An exposed β-strand beside a helix poses a mixed chemical problem: a binder must satisfy backbone hydrogen bonds while fitting side chains against a partly greasy, partly polar surface. Here that surface belonged to a ribonuclease H from an unclassified Chloroflexota bacterium, and the binder was a nanobody. All structures and effects on binding came from computational prediction, not from experiment.

The target sequence was: MIEIYTDGACKGNPGKGGWAAIIINQGNKSLISGANEHTTNNKMELTAVIRALETLVPGQTATVFSDSQYVINSITRNWKRNANLELWKEFDLLNQNLTVTWKWVKGHSGHALNEEADQLANKEVEKMNNKTT

The starting nanobody was: QVQLVESGGGLVQAGGSLRLSCAASGSVLSVLEMGWYRQAPGKQREVVATSSDDGTTDYADSVKGRFTISRDNDKNTVDLQMNNLKPEDTADYYCRALFSFSDTTFTFYWGQGTQVTVSS

Predicted structure:
Amino acid sequence: MIEIYTDGACKGNPGKGGWAAIIINQGNKSLISGANEHTTNNKMELTAVIRALETLVPGQTATVFSDSQYVINSITRNWKRNANLELWKEFDLLNQNLTVTWKWVKGHSGHALNEEADQLANKEVEKMNNKTT
Amino acid sequence: QVQLVESGGGLVQAGGSLRLSCAASGSVLSVLEMGWYRQAPGKQREVVATSSDDGTTDYADSVKGRFTISRDNDKNTVDLQMNNLKPEDTADYYCRALFSFSDTTFTFYWGQGTQVTVSS
Repeated sequence: MIEIYTDGACKGNPGKGGWAAIIINQGNKSLISGANEHTTNNKMELTAVIRALETLVPGQTATVFSDSQYVINSITRNWKRNANLELWKEFDLLNQNLTVTWKWVKGHSGHALNEEADQLANKEVEKMNNKTT
Repeated sequence: QVQLVESGGGLVQAGGSLRLSCAASGSVLSVLEMGWYRQAPGKQREVVATSSDDGTTDYADSVKGRFTISRDNDKNTVDLQMNNLKPEDTADYYCRALFSFSDTTFTFYWGQGTQVTVSS
């Protein structure tokens, strides 16, 4: 069983952003993250998902926990994907080769690993603000 | 515990028609999007048509005007009427459905596929 906890952050919208994913695979924990100098919150939320799915092998089963209404509703409802079209194309190619259960979690509702992913995403934003190294 | 069963594939001459059918079953709260995908030899799987539980449909440009997706929400079935078939429509056709197990838990499932061969 693979569990994935994703979050994105953006200071301004658009602005400096960060994304993170925590991947639990049979008790093993992996963390991935990244930053973007000029982006949106929704783009970072989606990027976190895409980068996490890229770590999986075709045919694998996973559960993705996201607090992003944009991501979850774009997958589960008829929200038109009018933005981030290249990212959604990338998502679709990955998702159709996997068996993913999507779980929406309410933001700031105490889901520990989603809160950790949030902290990691915000650290990526803070690193950009303090980039002198 | 959930199941998608496709039917209706086969061999047909160019210009002909086929109707594919897919039935979704299982212990779920609801079935949201249902759709048809295809994969030709040596190519990536591509979306053909989708139908949401609210009646919204979408089609790949290559099939618009020739294919019609229809859905029965009471039976959770989705059909694909394929008219004016061309050799390039030859592929394995897969049903996909998005199952809702609760207000917060959703999973895509695939059928086993049905072969469509269009001869010239």

Numbering ran sequentially along each chain, without an antibody scheme. Initially, binder residues 104 to 108 in CDR3 lay along the target strand and against helical Ile75 and Thr76, while CDR2 hydrogen-bonded to the target's loop residue Asn78. Each mutant was built on, and compared with, the best design so far, called the reference.

The predicted effect of Leu32Val/Thr56Ile was weaker binding. Leu32 in CDR1 had packed against target Thr76, and Thr56 in CDR2 had grazed target Asn78. The mutant could not be placed reliably, so its contacts were unknown. Valine's shorter reach or the loss of a hydroxyl near Asn78 might have mattered.

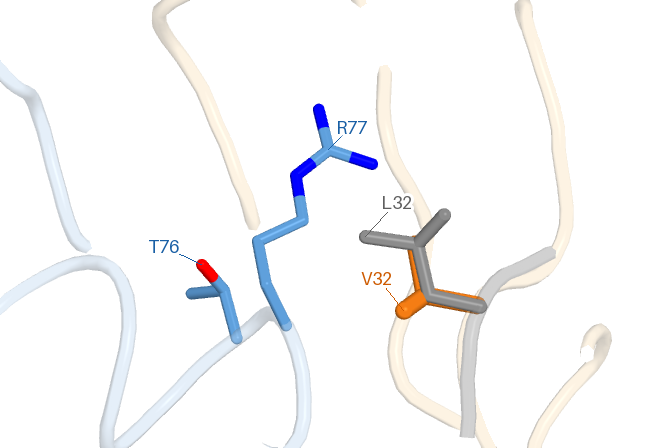
Leu32Val is shown near target Thr76 and Arg77, with the old side chain gray, the new one orange and the target's residues blue. Here and below, any dashes link polar atoms that lie close in one sampled model; the text goes by what most predictions agree on, which may be fewer bonds.

Leu32Lys/Phe106Gln/Thr107Ser was predicted to bind more weakly than the reference. In CDR3, Phe106 had rested on target Thr76 and paired its backbone with target Trp102, while Thr107 had packed against and hydrogen-bonded to target Thr101. No dependable complex emerged, perhaps because both Leu32 and Phe106 had given way to polar side chains beside the helix.

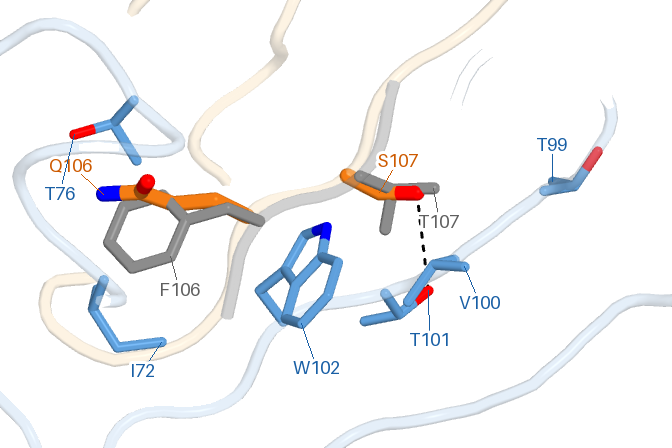
Phe106Gln/Thr107Ser is shown with target Ile72, Thr76, Thr101 and Trp102.

For Ser52Arg/Phe106Leu/Phe108Tyr, the computed outcome was looser binding. Ser52 in CDR2 had hydrogen-bonded to target Asn78, and Phe108 had packed on target Ile75. Bulk at 52, a lost ring at 106 and an added hydroxyl at 108 were all possible causes, and the uncertain placement could not separate them.

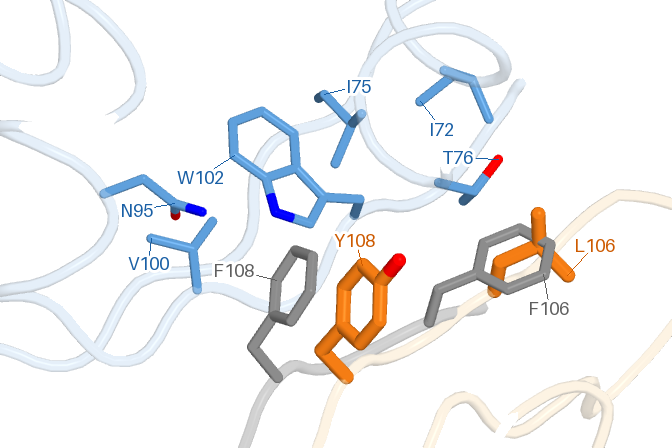
Phe106Leu/Phe108Tyr is shown with target Ile72, Ile75, Thr76 and Trp102.

When Glu33Gln/Thr56Ser/Thr105Ser was introduced, predicted binding improved, and this mutant became the reference. Glu33 in CDR1 had lacked a steady contact, whereas Gln33 brushed target Asn78. Ser56 still grazed Asn78, and Ser105 still packed on target Lys103. A neutral amide, able to donate and accept hydrogen bonds, may have suited Asn78, although such small contact changes did not establish a cause.

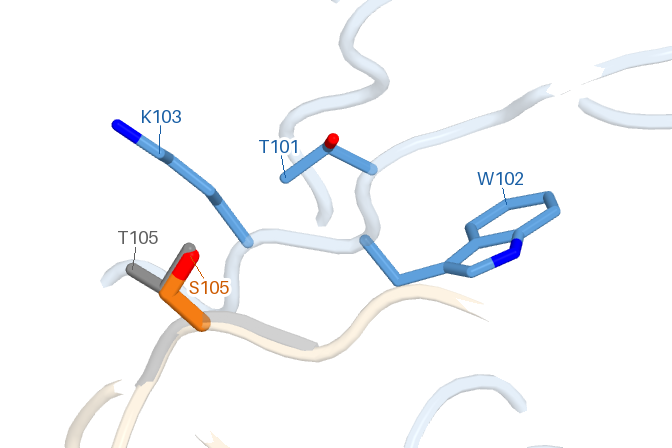
Thr105Ser is shown with target Thr101, Trp102 and Lys103.

With Leu32Tyr/Thr50Asn/Asp58Gly present, the binder's hold was expected to loosen greatly. Leu32 had lightly touched target Thr76, Thr50 in CDR2 had skimmed target Asn78, and Asp58 had no regular partner. Those faint contacts did little to explain why the mutant found no convincing position.

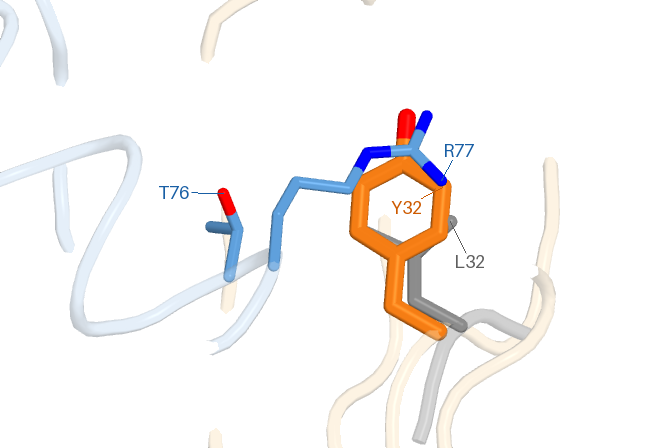
Leu32Tyr is shown with target Thr76 and Arg77.

Leu98Asn/Thr104Gln/Phe106Ile appeared, in the prediction, to make the binder far less potent. Leu98 in CDR3 had joined Phe106 against target Thr76, while Thr104 had packed on target Trp104 and paired with its backbone. The complex became uncertain, plausibly because asparagine and isoleucine offered the helix less nonpolar surface.

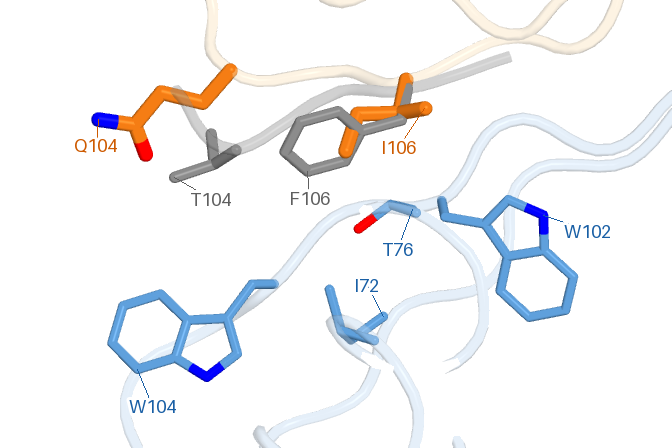
Thr104Gln/Phe106Ile is shown with target Ile72, Thr76, Trp102 and Trp104.

The expected effect of Thr57Val/Ser105Tyr/Phe106Arg was much weaker binding, with no trustworthy placement. Thr57 in CDR2 had made no lasting contact, so suspicion fell on CDR3. Tyrosine added bulk where Ser105 had met target Lys103, and arginine brought a charge where a neutral ring had lain on target Thr76.

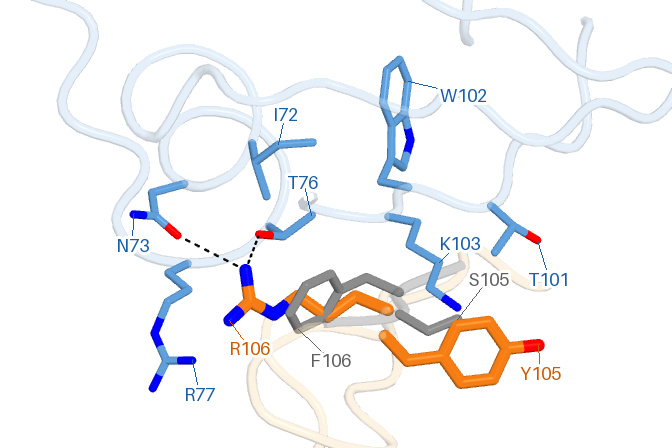
Ser105Tyr/Phe106Arg is shown with target Ile72, Thr76, Arg77, Trp102 and Lys103.

Against the reference, Ser52Phe/Phe106Val was modelled as binding far more weakly, and its position was unresolved. Ser52 had only skirted target Asn78, where a phenyl ring may have been too bulky. Valine at 106 remained hydrophobic but probably lacked the reach to cover target Thr76.

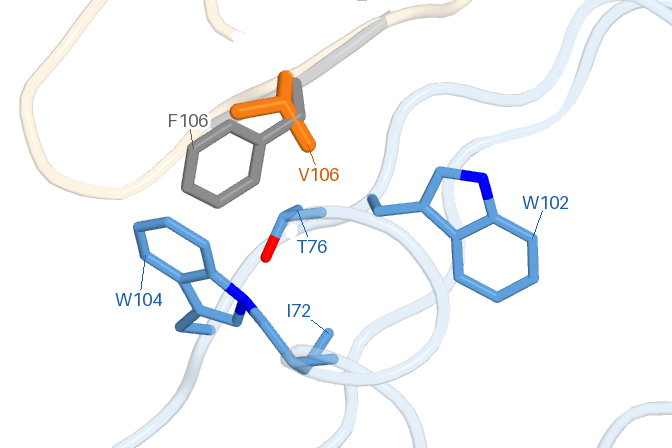
Phe106Val is shown with target Ile72, Thr76, Trp102 and Trp104.

For Ser52Asn/Arg96Glu, the predicted outcome was much looser binding. Ser52 had been near target Asn78, and the binder's Arg96, at the base of CDR3, had grazed target Asn95 and Gln96. Reversing that charge may have disturbed the loop or its surroundings, but no reliable complex was available to show this.

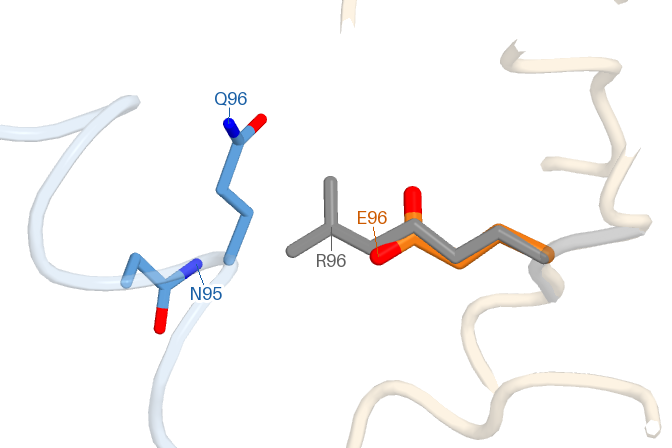
Arg96Glu is shown near target Asn95 and Gln96, with the mutant laid onto the earlier design's pose.

When Val28Phe/Ser52Gly/Phe101Trp was introduced, computed binding improved, and all three mutations were carried forward. Binder positions 28 in CDR1 and 101 in CDR3 had no steady target contact before or after, and Gly52 grazed target Asn78 as serine had. These contacts left the gain unexplained, although Gln33 now hydrogen-bonded to Asn78, hinting that the loops had settled differently.

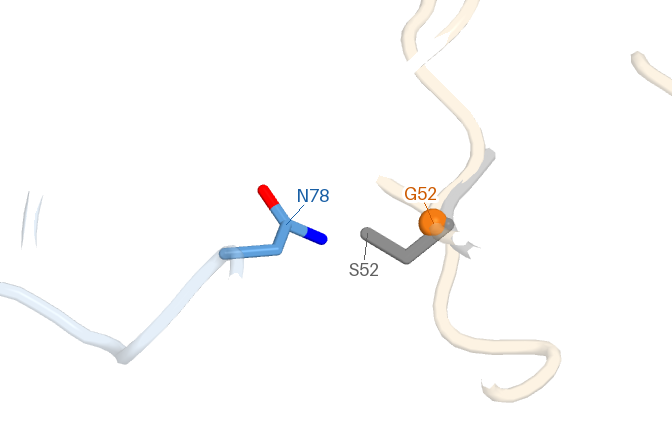
Ser52Gly is shown with target Asn78.

With Leu32Met/Phe108Leu/Tyr109Phe present, the hold was predicted to loosen sharply. Met32 lost leucine's packing on target Thr76. Leu108 merely brushed target Ile75, Asn95 and Val100, whereas phenylalanine had packed on Ile75. The bond from Gln33 to target Asn78 also vanished. Phe109 in CDR3 sat closer against target Thr99 than tyrosine had, apparently too little compensation.

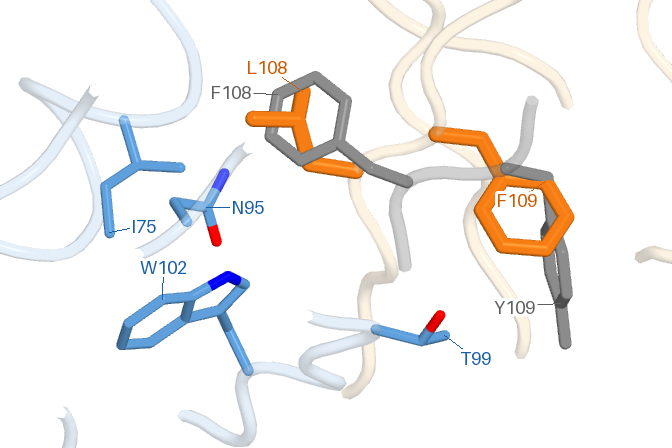
Phe108Leu/Tyr109Phe is shown with target Ile75, Asn95, Thr99 and Trp102.

Gln33His/Thr104Trp/Phe106His was computed to leave the binder much less potent, without a credible placement. Gln33 had bonded to target Asn78, Thr104 had lain against target Trp104, and Phe106 had packed on target Thr76 and Trp102. Histidine kept a ring at 106, but a smaller, more polar one, and tryptophan at 104 may have crowded the paired strands.

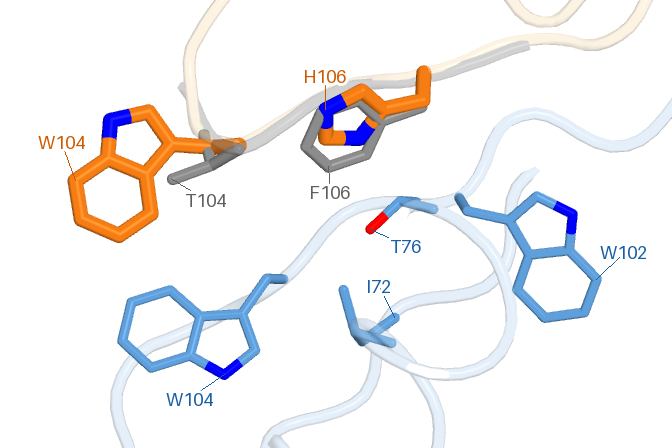
Thr104Trp/Phe106His is shown with target Ile72, Thr76, Trp102 and Trp104.

The predicted effect of Thr104Val/Ser105Val/Phe106Leu was far weaker binding. These binder positions had met target Trp104, Lys103 and Trp102, respectively. Valine generally favors strands, yet no dependable complex formed in the model. Removing the hydroxyls or the aromatic ring could have outweighed that preference.

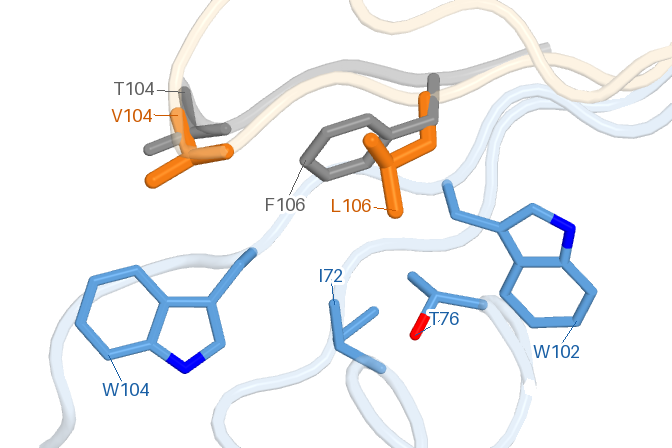
Thr104Val/Phe106Leu is shown with target Ile72, Thr76, Trp102 and Trp104.

Asp58Asn/Phe106Trp was predicted to bind far more tightly than the reference, and replaced it. Trp106 kept the backbone pairing with target Trp102 and the packing on Thr76 and Trp102, while also reaching target Ile72 and Trp104. Its broad indole seemed to span the space between helix and strand. Asn58 in CDR2 lightly touched target Asn78 and Lys80, where aspartate had made no steady contact. The added packing was the more evident explanation, but neither mutation was tested alone.

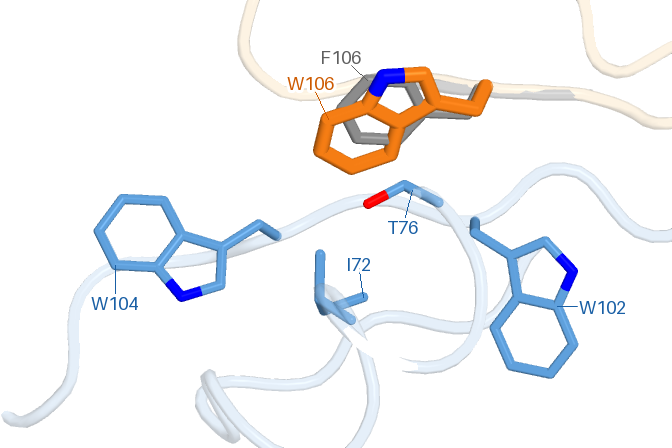
Phe106Trp is shown with target Ile72, Thr76, Trp102 and Trp104.

For Gln33Tyr/Thr104Ile/Thr107Gly, the modelled outcome was much looser binding, with the complex left in doubt. The replaced residues had hydrogen-bonded to target Asn78, the Trp104 backbone and Thr101, respectively. Glycine offered Thr101 no side chain and may have slackened the strand, while tyrosine and isoleucine added bulk at existing contacts.

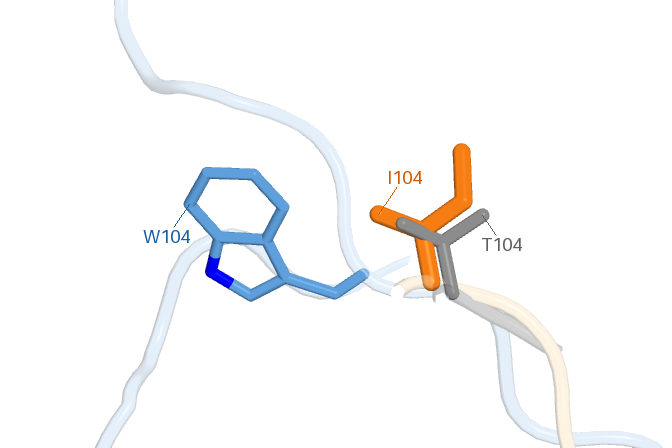
Thr104Ile is shown with target Trp104.

When Ser56Lys/Asn58Leu/Thr107Ala was introduced, predicted binding declined steeply. Ser56 had hydrogen-bonded to target Asn78 through both backbone and side chain, whereas Lys56 made no lasting contact, and Thr50 lost its bond to Asn78 too. Leu58 grazed Asn78 but no longer target Lys80. Ala107 still packed on target Thr101 but lacked a hydroxyl to bond with it. The loss of these polar contacts probably accounted for the decline.

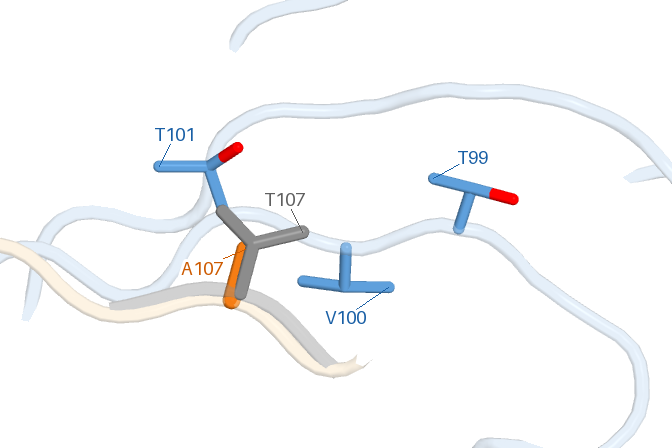
Thr107Ala is shown with target Thr99, Val100 and Thr101.

The best design therefore carried Val28Phe/Glu33Gln/Ser52Gly/Thr56Ser/Asp58Asn/Phe101Trp/Thr105Ser/Phe106Trp. It had a confidently modelled interface and was predicted to bind far better than the starting nanobody.

Its sequence was: QVQLVESGGGLVQAGGSLRLSCAASGSFLSVLQMGWYRQAPGKQREVVATSGDDGSTNYADSVKGRFTISRDNDKNTVDLQMNNLKPEDTADYYCRALFSWSDTSWTFYWGQGTQVTVSS

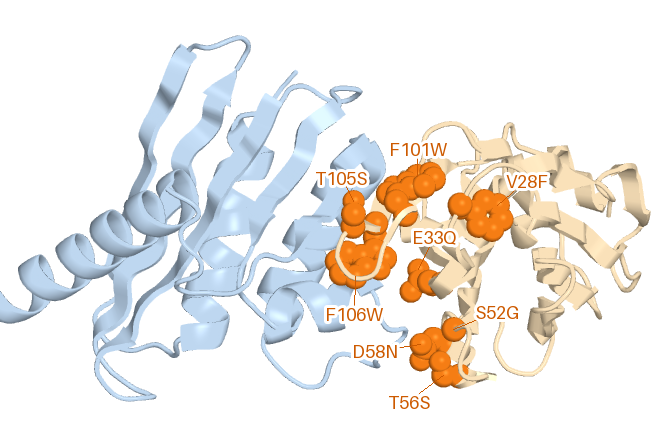
The final complex is shown with the target pale blue, the binder pale orange and the side chains that differ from the start as orange spheres.

Overall, the predictions favored a CDR3 paired with the backbone of target Trp102 and Trp104, with a large aromatic at binder position 106 reaching toward target Ile72 and Thr76. Small hydroxyl-bearing residues flanked it: Thr104 against target Trp104, Ser105 against Lys103 and Thr107 bonded to Thr101. Binder Leu98 covered target Thr76, Tyr109 lay on Thr99, and framework Trp110 packed on Gln96 and bonded to its backbone. Target Asn78 was best served by neutral polar partners, namely binder Gln33, Thr50 and Ser56.

The predictions disfavored mutants with smaller, polar or charged residues at binder position 106, residues larger than serine at 52, or replacements for Leu32, Thr104, Thr107 or Phe108. Because every mutation came with others, these preferences described combinations more securely than single residues.